Minibinder edits against the molybdopterin synthase sulfur carrier subunit

A cysteine in the middle of a β-strand marks this site on the molybdopterin synthase sulfur carrier subunit of a Chloroflexota bacterium. The starting design, a 68-residue minibinder, pairs with that strand and reaches across to a neighbouring helix. All structures and binding effects here come from computation, with nothing measured.

Target sequence: MKINILFFSNLKQYSKNFTLCLENTNELTLLELQNILVQKIPELKNILNNIAFAINQEYVANSNVKIVDHDEVALIPPVSGG

Starting binder sequence: GPLPYTRGNFLYVPFVPDDPDFTGEAFYILDKKDNVVGEDFVEEDEDGNITVIIKAKNKAVKKSILSQ

Here is the predicted structure of the unmutated complex.
């Protein structure tokens, strides 16, 4: 599967676009994605709880939400949410 | 180059891929018995775009790697 992760506003300082390729995988939970993001970008560890997530332009509230191939995941800081 | 590190139940050991165009960091993923169970590739371009590729021996190993 291939997932594009977009960083909005001041989060672009960590990455503008993040492309994740997982072989032999047809789904991923948002929690698993968050774990990968922290592994690759350790600076996110302390701010991740304040970041809003959207899948295909729809906000999600649950880290158990499933992400599928070609999904686009947006990271949105609370300040830019206004 | 990068140093080996642990994450949960896995050891990440750096290696140099055979691809001369690869400019990022590559790691073998080892289990606690030192079996190679996956590979992890990361590249970052000058614009701050990151590409990550994670390969695993099978779906069960991949799920374990992702849950760390």
């Amino acid at each position: 599967m291939k997932i594009n992760i977009l960083f909005f506003s001041n989060l672009k300082q960590y990455s503008k676009n993040f492309t994740l390729c997982l072989e032999n995988t047809n789904e991923l939970t948002l929690l698993e994605l968050q774990n990968i993001l922290v592994q690759k970008i350790p600076e996110l560890k302390n701010i991740l709880n304040n970041i809003a997530f959207a899948i295909n332009q729809e906000y999600v509230a649950n880290s158990n939400v499933k992400i599928v191939d070609h999904d686009e995941v947006a990271l949105i800081p609370p300040v830019s949410g206004g | 180059g990068p140093l080996p590190y642990t994450r949960g139940n896995f050891l990440y050991v750096p290696f140099v891929p055979d691809d001369p165009d690869f400019t990022g960091e590559a790691f073998y993923i080892l289990d606690k018995k030192d079996n190679v169970v996956g590979e992890d590739f990361v590249e970052e371009d000058e614009d701050g775009n990151i590409t990550v590729i994670i390969k695993a021996k099978n779906k069960a190993v991949k799920k374990s790697i992702l849950s760390q």

Binder strand 5 runs along target residues N17 to E23, including the cysteine, C21. Binder strands 1 and 4 meet Q39 and K40 on the target helix, while the binder's own helix lies against target L22, T25, E32 and I36. Each mutant is compared with the reference, the best design so far. Edits always refer to binder residues.

1. R7Y, in strand 1, is predicted to be helpful. The arginine hydrogen-bonds to target Q39 and the backbone of N35, whereas the tyrosine keeps only the packing against Q39. A flat, neutral ring may suit this spot better than a flexible positive side chain so near target K40. This mutant becomes the reference.

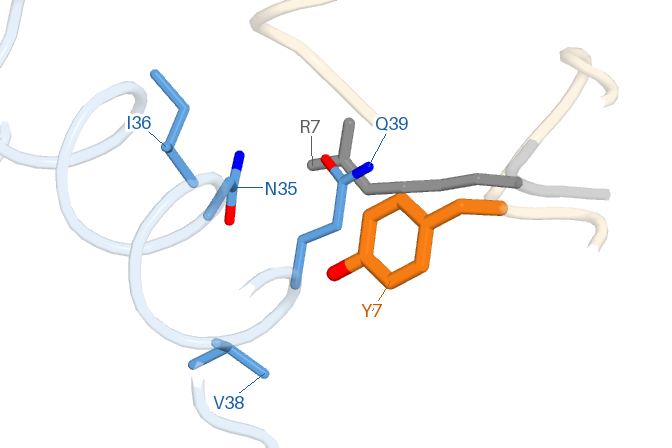
R7Y beside target N35, I36, V38 and Q39, with the old side chain gray, the new one orange and target residues blue. Each close-up shows one of several predicted models, with close polar atoms joined by dashes; the text follows the consensus of the predictions, so the two can differ.

2. Y12T, in strand 2, is predicted to destabilize the complex severely. The tyrosine hydrogen-bonds to target Q39, which the short threonine apparently cannot reach. Binder Y5 loses its own bond to Q39, and a new one from binder Y7 to target K40 does not compensate. Y12 stays.

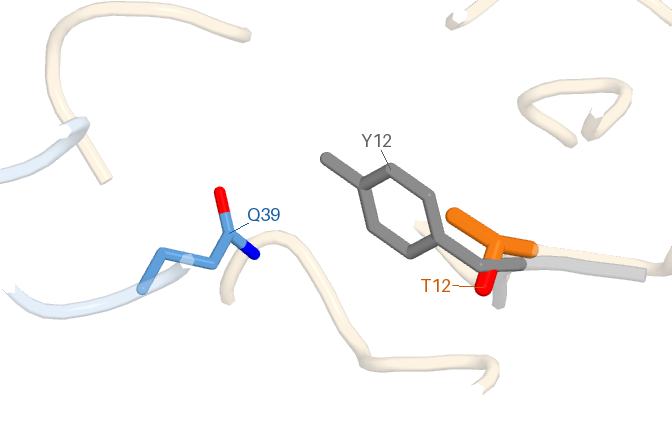
Y12T with target Q39.

3. I50P, in strand 5, is about level with the reference by the score. Proline has no amide hydrogen to donate, and backbone pairing with target N17 disappears, as do the bonds from binder G48 to target S15 and K16. Packing on target F18 and pairing with T19 survive, suggesting that the strand's tip can loosen at little cost. The edit is not kept.

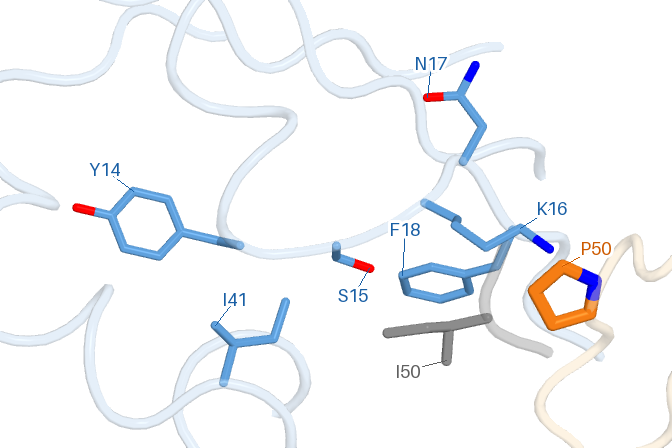
I50P among target S15, K16, N17, F18 and I41.

4. I53E, also in strand 5, is predicted to be harmless. Glutamate rests on target C21 as isoleucine does, although it brings a like charge near target E23, and binder I54 loses its backbone bond to that residue. The cysteine contact seems not to require a hydrophobic partner. The reference is unchanged.

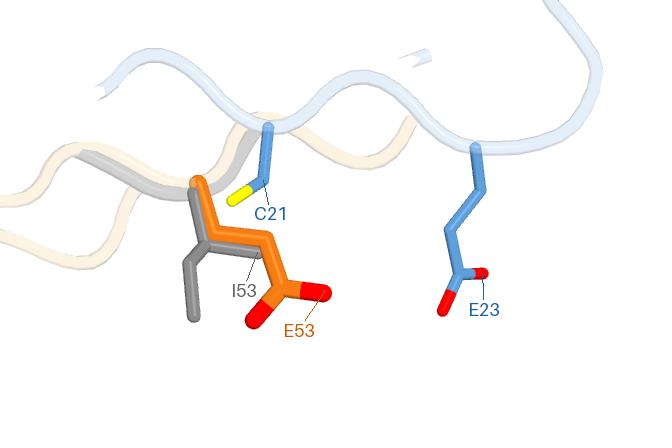
I53E next to target C21 and E23.

5. I50M neither stabilizes nor destabilizes the predicted complex appreciably. Methionine preserves backbone pairing with target N17 and T19 and still covers F18, exchanging a contact with S15 for one with I41. One nonpolar side chain appears to serve as well as the other, and I50 remains.

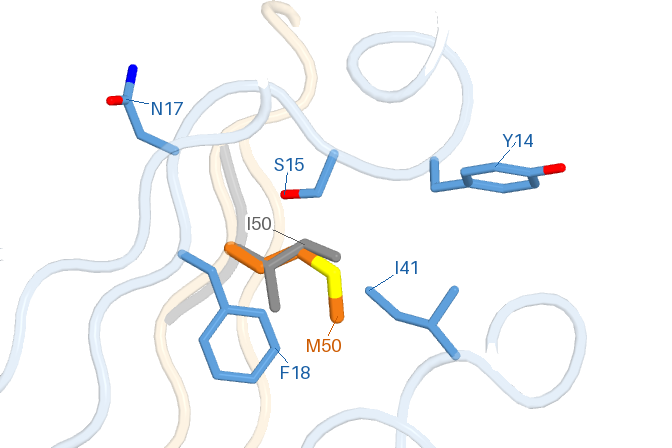
I50M near target S15, N17, F18 and I41.

6. D40N, V42A and K63Y together are predicted to be very harmful. In the reference, D40 and V42 of strand 4 hold target K40 through a salt bridge and packing, and K63 in the helix pairs with target E32. The mutant has no reliable modelled placement, so its contacts cannot be read. Removing two charge pairs at once is a plausible cause, but no single edit can be blamed. All are discarded.

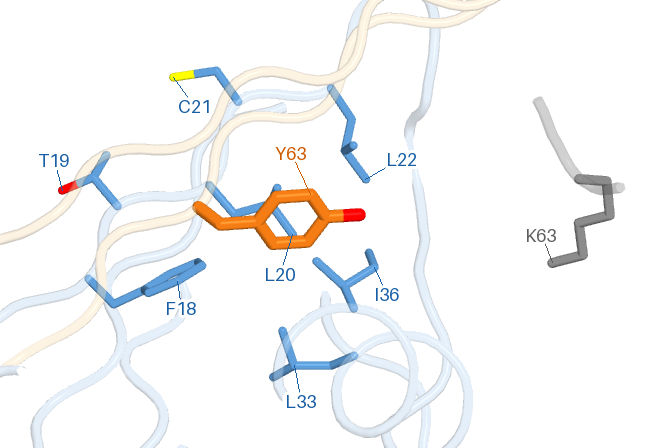
K63Y, with the mutant overlaid on the earlier design's pose, and target F18 to L22, L33 and I36.

7. Y7W, D40Q and I50V give a mutant that is inferior by the score. Tryptophan extends the packing from target Q39 to V38, and valine keeps the strand pairing and the contact with target F18. Glutamine replaces the salt bridge to target K40 with a hydrogen bond and packing. That lost charge may matter, though binder V42 and G48 also lose contacts. The reference stands.

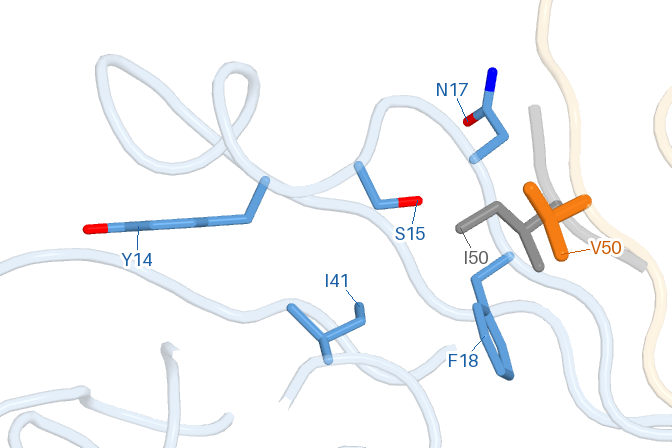
I50V beside target S15, N17, F18 and I41.

8. The combination Y12R, K62R and Q68F is predicted to destabilize the complex greatly. R12 gives up the bond to target Q39 and puts a positive charge near target K40, while binder Y5 again lets go of Q39. In the helix, R62 keeps target T25 but loses the backbone of E23. The terminal F68 gains packing on target N35. Position 12 is the likeliest culprit, given mutant 2, and nothing is carried forward.

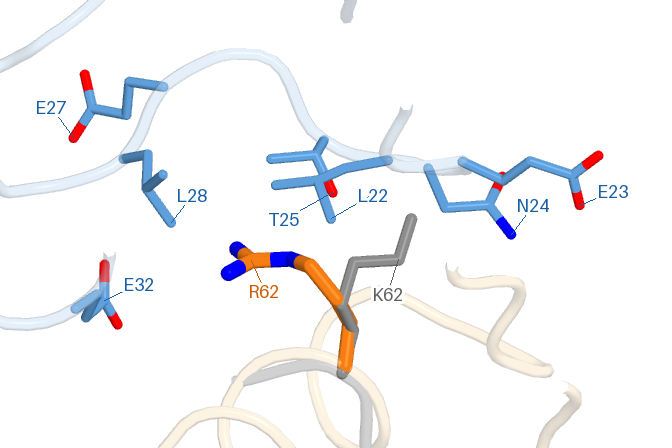
K62R among target L22, E23, N24, T25 and E32.

9. Y7N, K63M and L66F are jointly predicted to be harmful. Asparagine fails to maintain the contact with target Q39, and methionine cannot form the salt bridge to target E32. In the helix, F66 adds target L28 to the leucine's contacts, but nearby binder K62 loses its hydrogen bonds. Any benefit from the larger ring seems outweighed, and the edits are dropped.

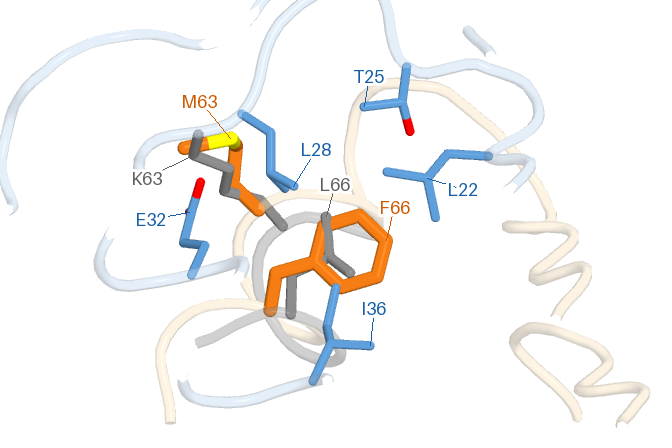
L66F and K63M against target L22, T25, L28, E32 and I36.

10. With the helix edits K59E and K63R, the binder is superior by the score. Position 59 goes from no lasting contact to merely grazing target N24. R63 keeps the salt bridge to target E32, packs against it and also bonds to the backbone of E27, while binder L66 gains contacts with target L28 and N35. Arginine's broad, multi-donor tip is the more visible explanation, although the edits are not separated. Both enter the reference.

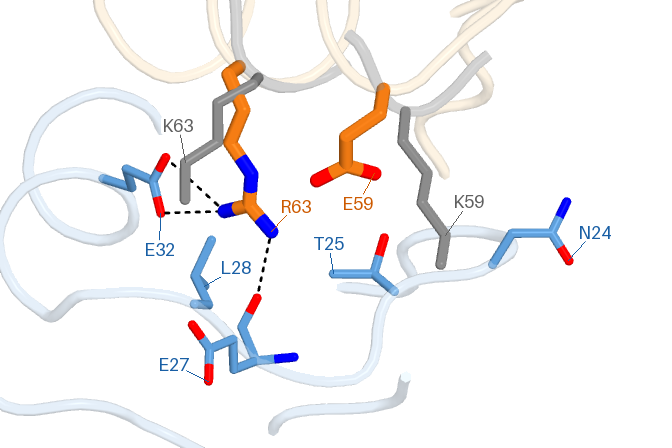
K63R and K59E near target N24, T25, E27, L28 and E32.

11. Y28K, in strand 3, is predicted to be harmless. Neither side chain makes persistent contact with the target, which probably explains why so different a residue changes so little. The reference keeps Y28.

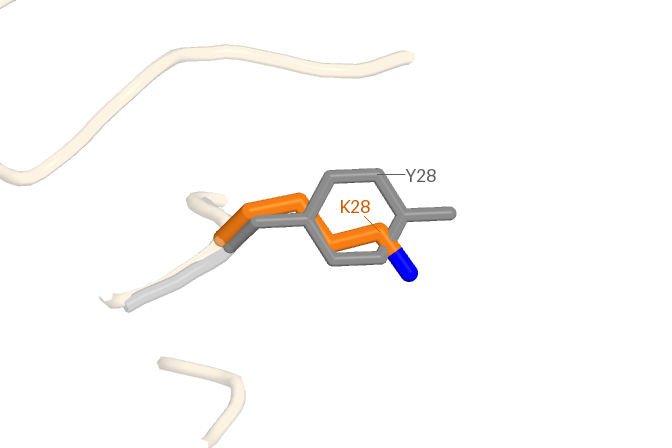
Y28K, with no target residue close enough to draw.

12. Y7Q with R63F is far inferior by the score. Glutamine still packs on target Q39 and adds a bond to its backbone, but binder Y5 loses hold of that residue. Phenylalanine only brushes target E32, forfeiting both the salt bridge and the bond to E27. An uncharged ring is presumably a poor partner for this acidic patch. Neither edit is kept.

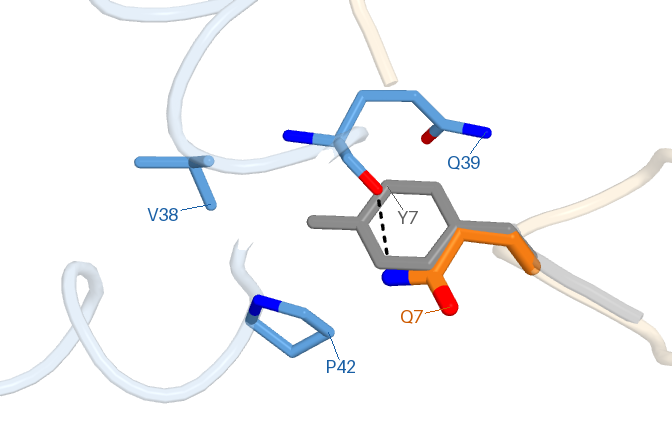
Y7Q with target V38, Q39 and P42, the old binder overlaid on the new pose.

13. Prediction finds I50Y with I54Q, both in strand 5, strongly harmful. Tyrosine reproduces the isoleucine's contacts. Q54 pairs with the target backbone at C21 and E23 and still touches L22, but no longer I36. A polar amide beside these nonpolar target residues is the likelier problem, though the tyrosine's bulk cannot be ruled out. Both isoleucines stay.

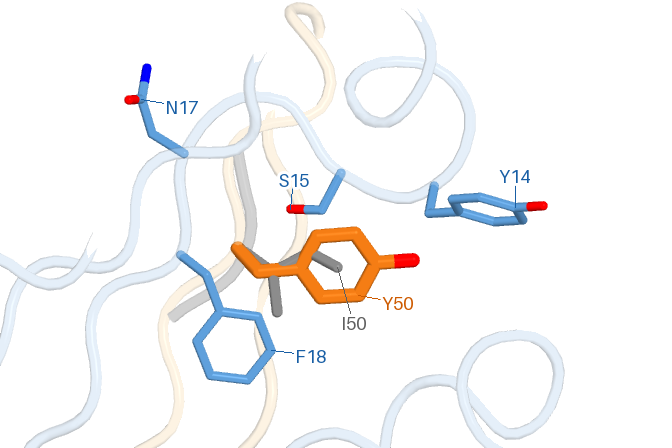
I50Y beside target Y14, S15, N17 and F18.

14. D47F and Q68Y, in a loop and at the C-terminus, are predicted to destabilize the complex markedly. Before and after, position 47 scarcely meets target K16 and position 68 scarcely meets target N35. The contacts do not explain so large a loss. The mutant is set aside.

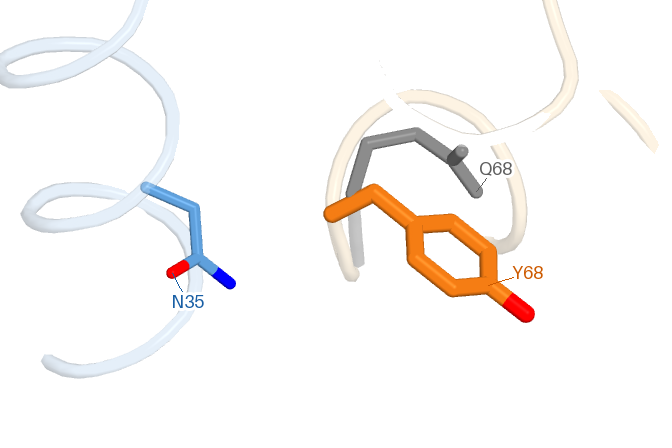
Q68Y with target N35.

15. D40S alone is predicted to be very harmful. Serine still hydrogen-bonds to target K40, but the salt bridge is gone, and so is the bond from binder Y5 to target Q39. This isolated edit suggests that the lysine needs a negative partner, in agreement with mutants 6 and 7, which also neutralize the position. D40 is retained.

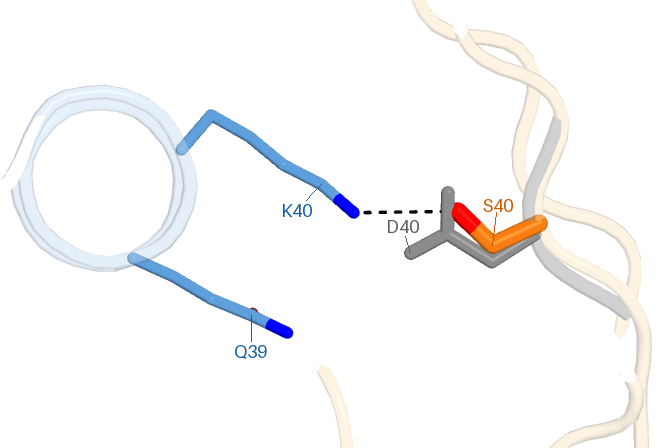
D40S facing target Q39 and K40.

16. L66V and S67K, at the end of the helix, make the binder much inferior by the score. Valine still touches target L28, E32 and I36, but loses L22 and the backbone bond to N35. Residue 67 moves from grazing target N35 to lying against E32, without a salt bridge. The shorter valine may underfill the hydrophobic patch, though the lysine could contribute. Both are rejected.

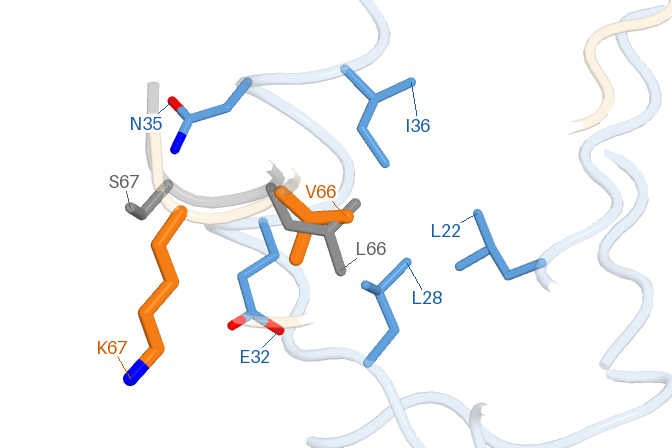
L66V and S67K against target L22, L28, E32, N35 and I36.

17. E44R, I53E and K62M together are predicted to stabilize the complex. In strand 4, R44 reaches the backbone of target K40, where glutamate has no regular contact. E53 stays on target C21. M62 trades the lysine's hydrogen bonds for packing across target L22, E23 and T25, and binder R63 now bonds to T25. Binder I50 and A56 also gain contacts, while I54 loses target I36. Since I53E alone is neutral in mutant 4, the gain probably comes from one or both of the others. All three join the reference.

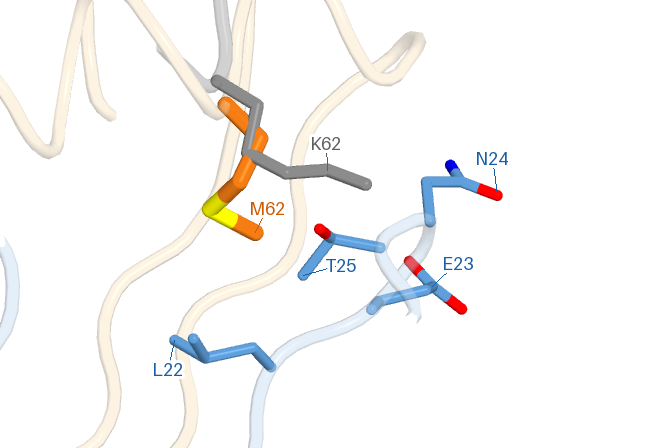
K62M against target L22, E23, N24 and T25.

18. K55R, in strand 5, is predicted to be harmless. Both long, positive side chains lie against target E23, and the arginine adds no new interaction. K55 stays.

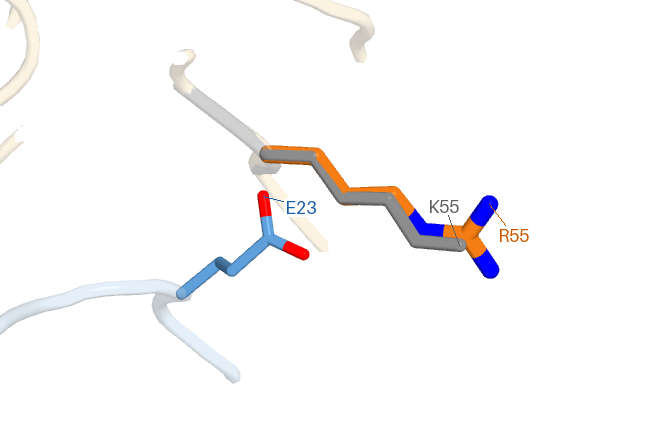
K55R beside target E23.

The best design overall is mutant 17, which carries R7Y, E44R, I53E, K59E, K62M and K63R. It is far superior to the start by the score, and its interface is modelled with confidence.

Final binder sequence: GPLPYTYGNFLYVPFVPDDPDFTGEAFYILDKKDNVVGEDFVERDEDGNITVEIKAKNEAVMRSILSQ

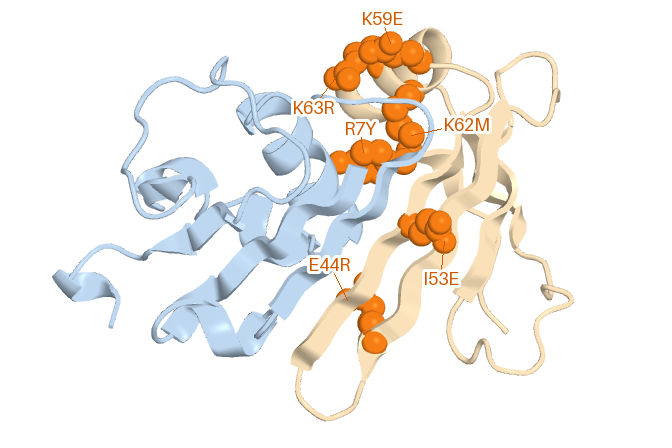
The final complex, with the target pale blue, the binder pale orange and side chains that differ from the start shown as orange spheres.

The predictions favor a binder that pairs backbone to backbone with the target strand, with nonpolar side chains at binder positions 50, 52 and 54 covering target F18, L20 and L22. At the target helix, they favor tyrosines at binder positions 5, 7 and 12 around Q39, and an aspartate at 40 opposite the target's lysine. The binder helix does best with arginine at 63 for target E32 and leucine at 66 on the patch of L22, L28 and I36. Arginine at 44 and methionine at 62 are favored in combination.

There is some freedom at binder positions 28, 50, 53 and 55. The clearest things to avoid are shortening Y12 and neutralizing D40. Evidence from combined edits also argues against an uncharged residue at 63, a polar one at 54, a smaller one at 66, and aromatic rings added together at 47 and 68.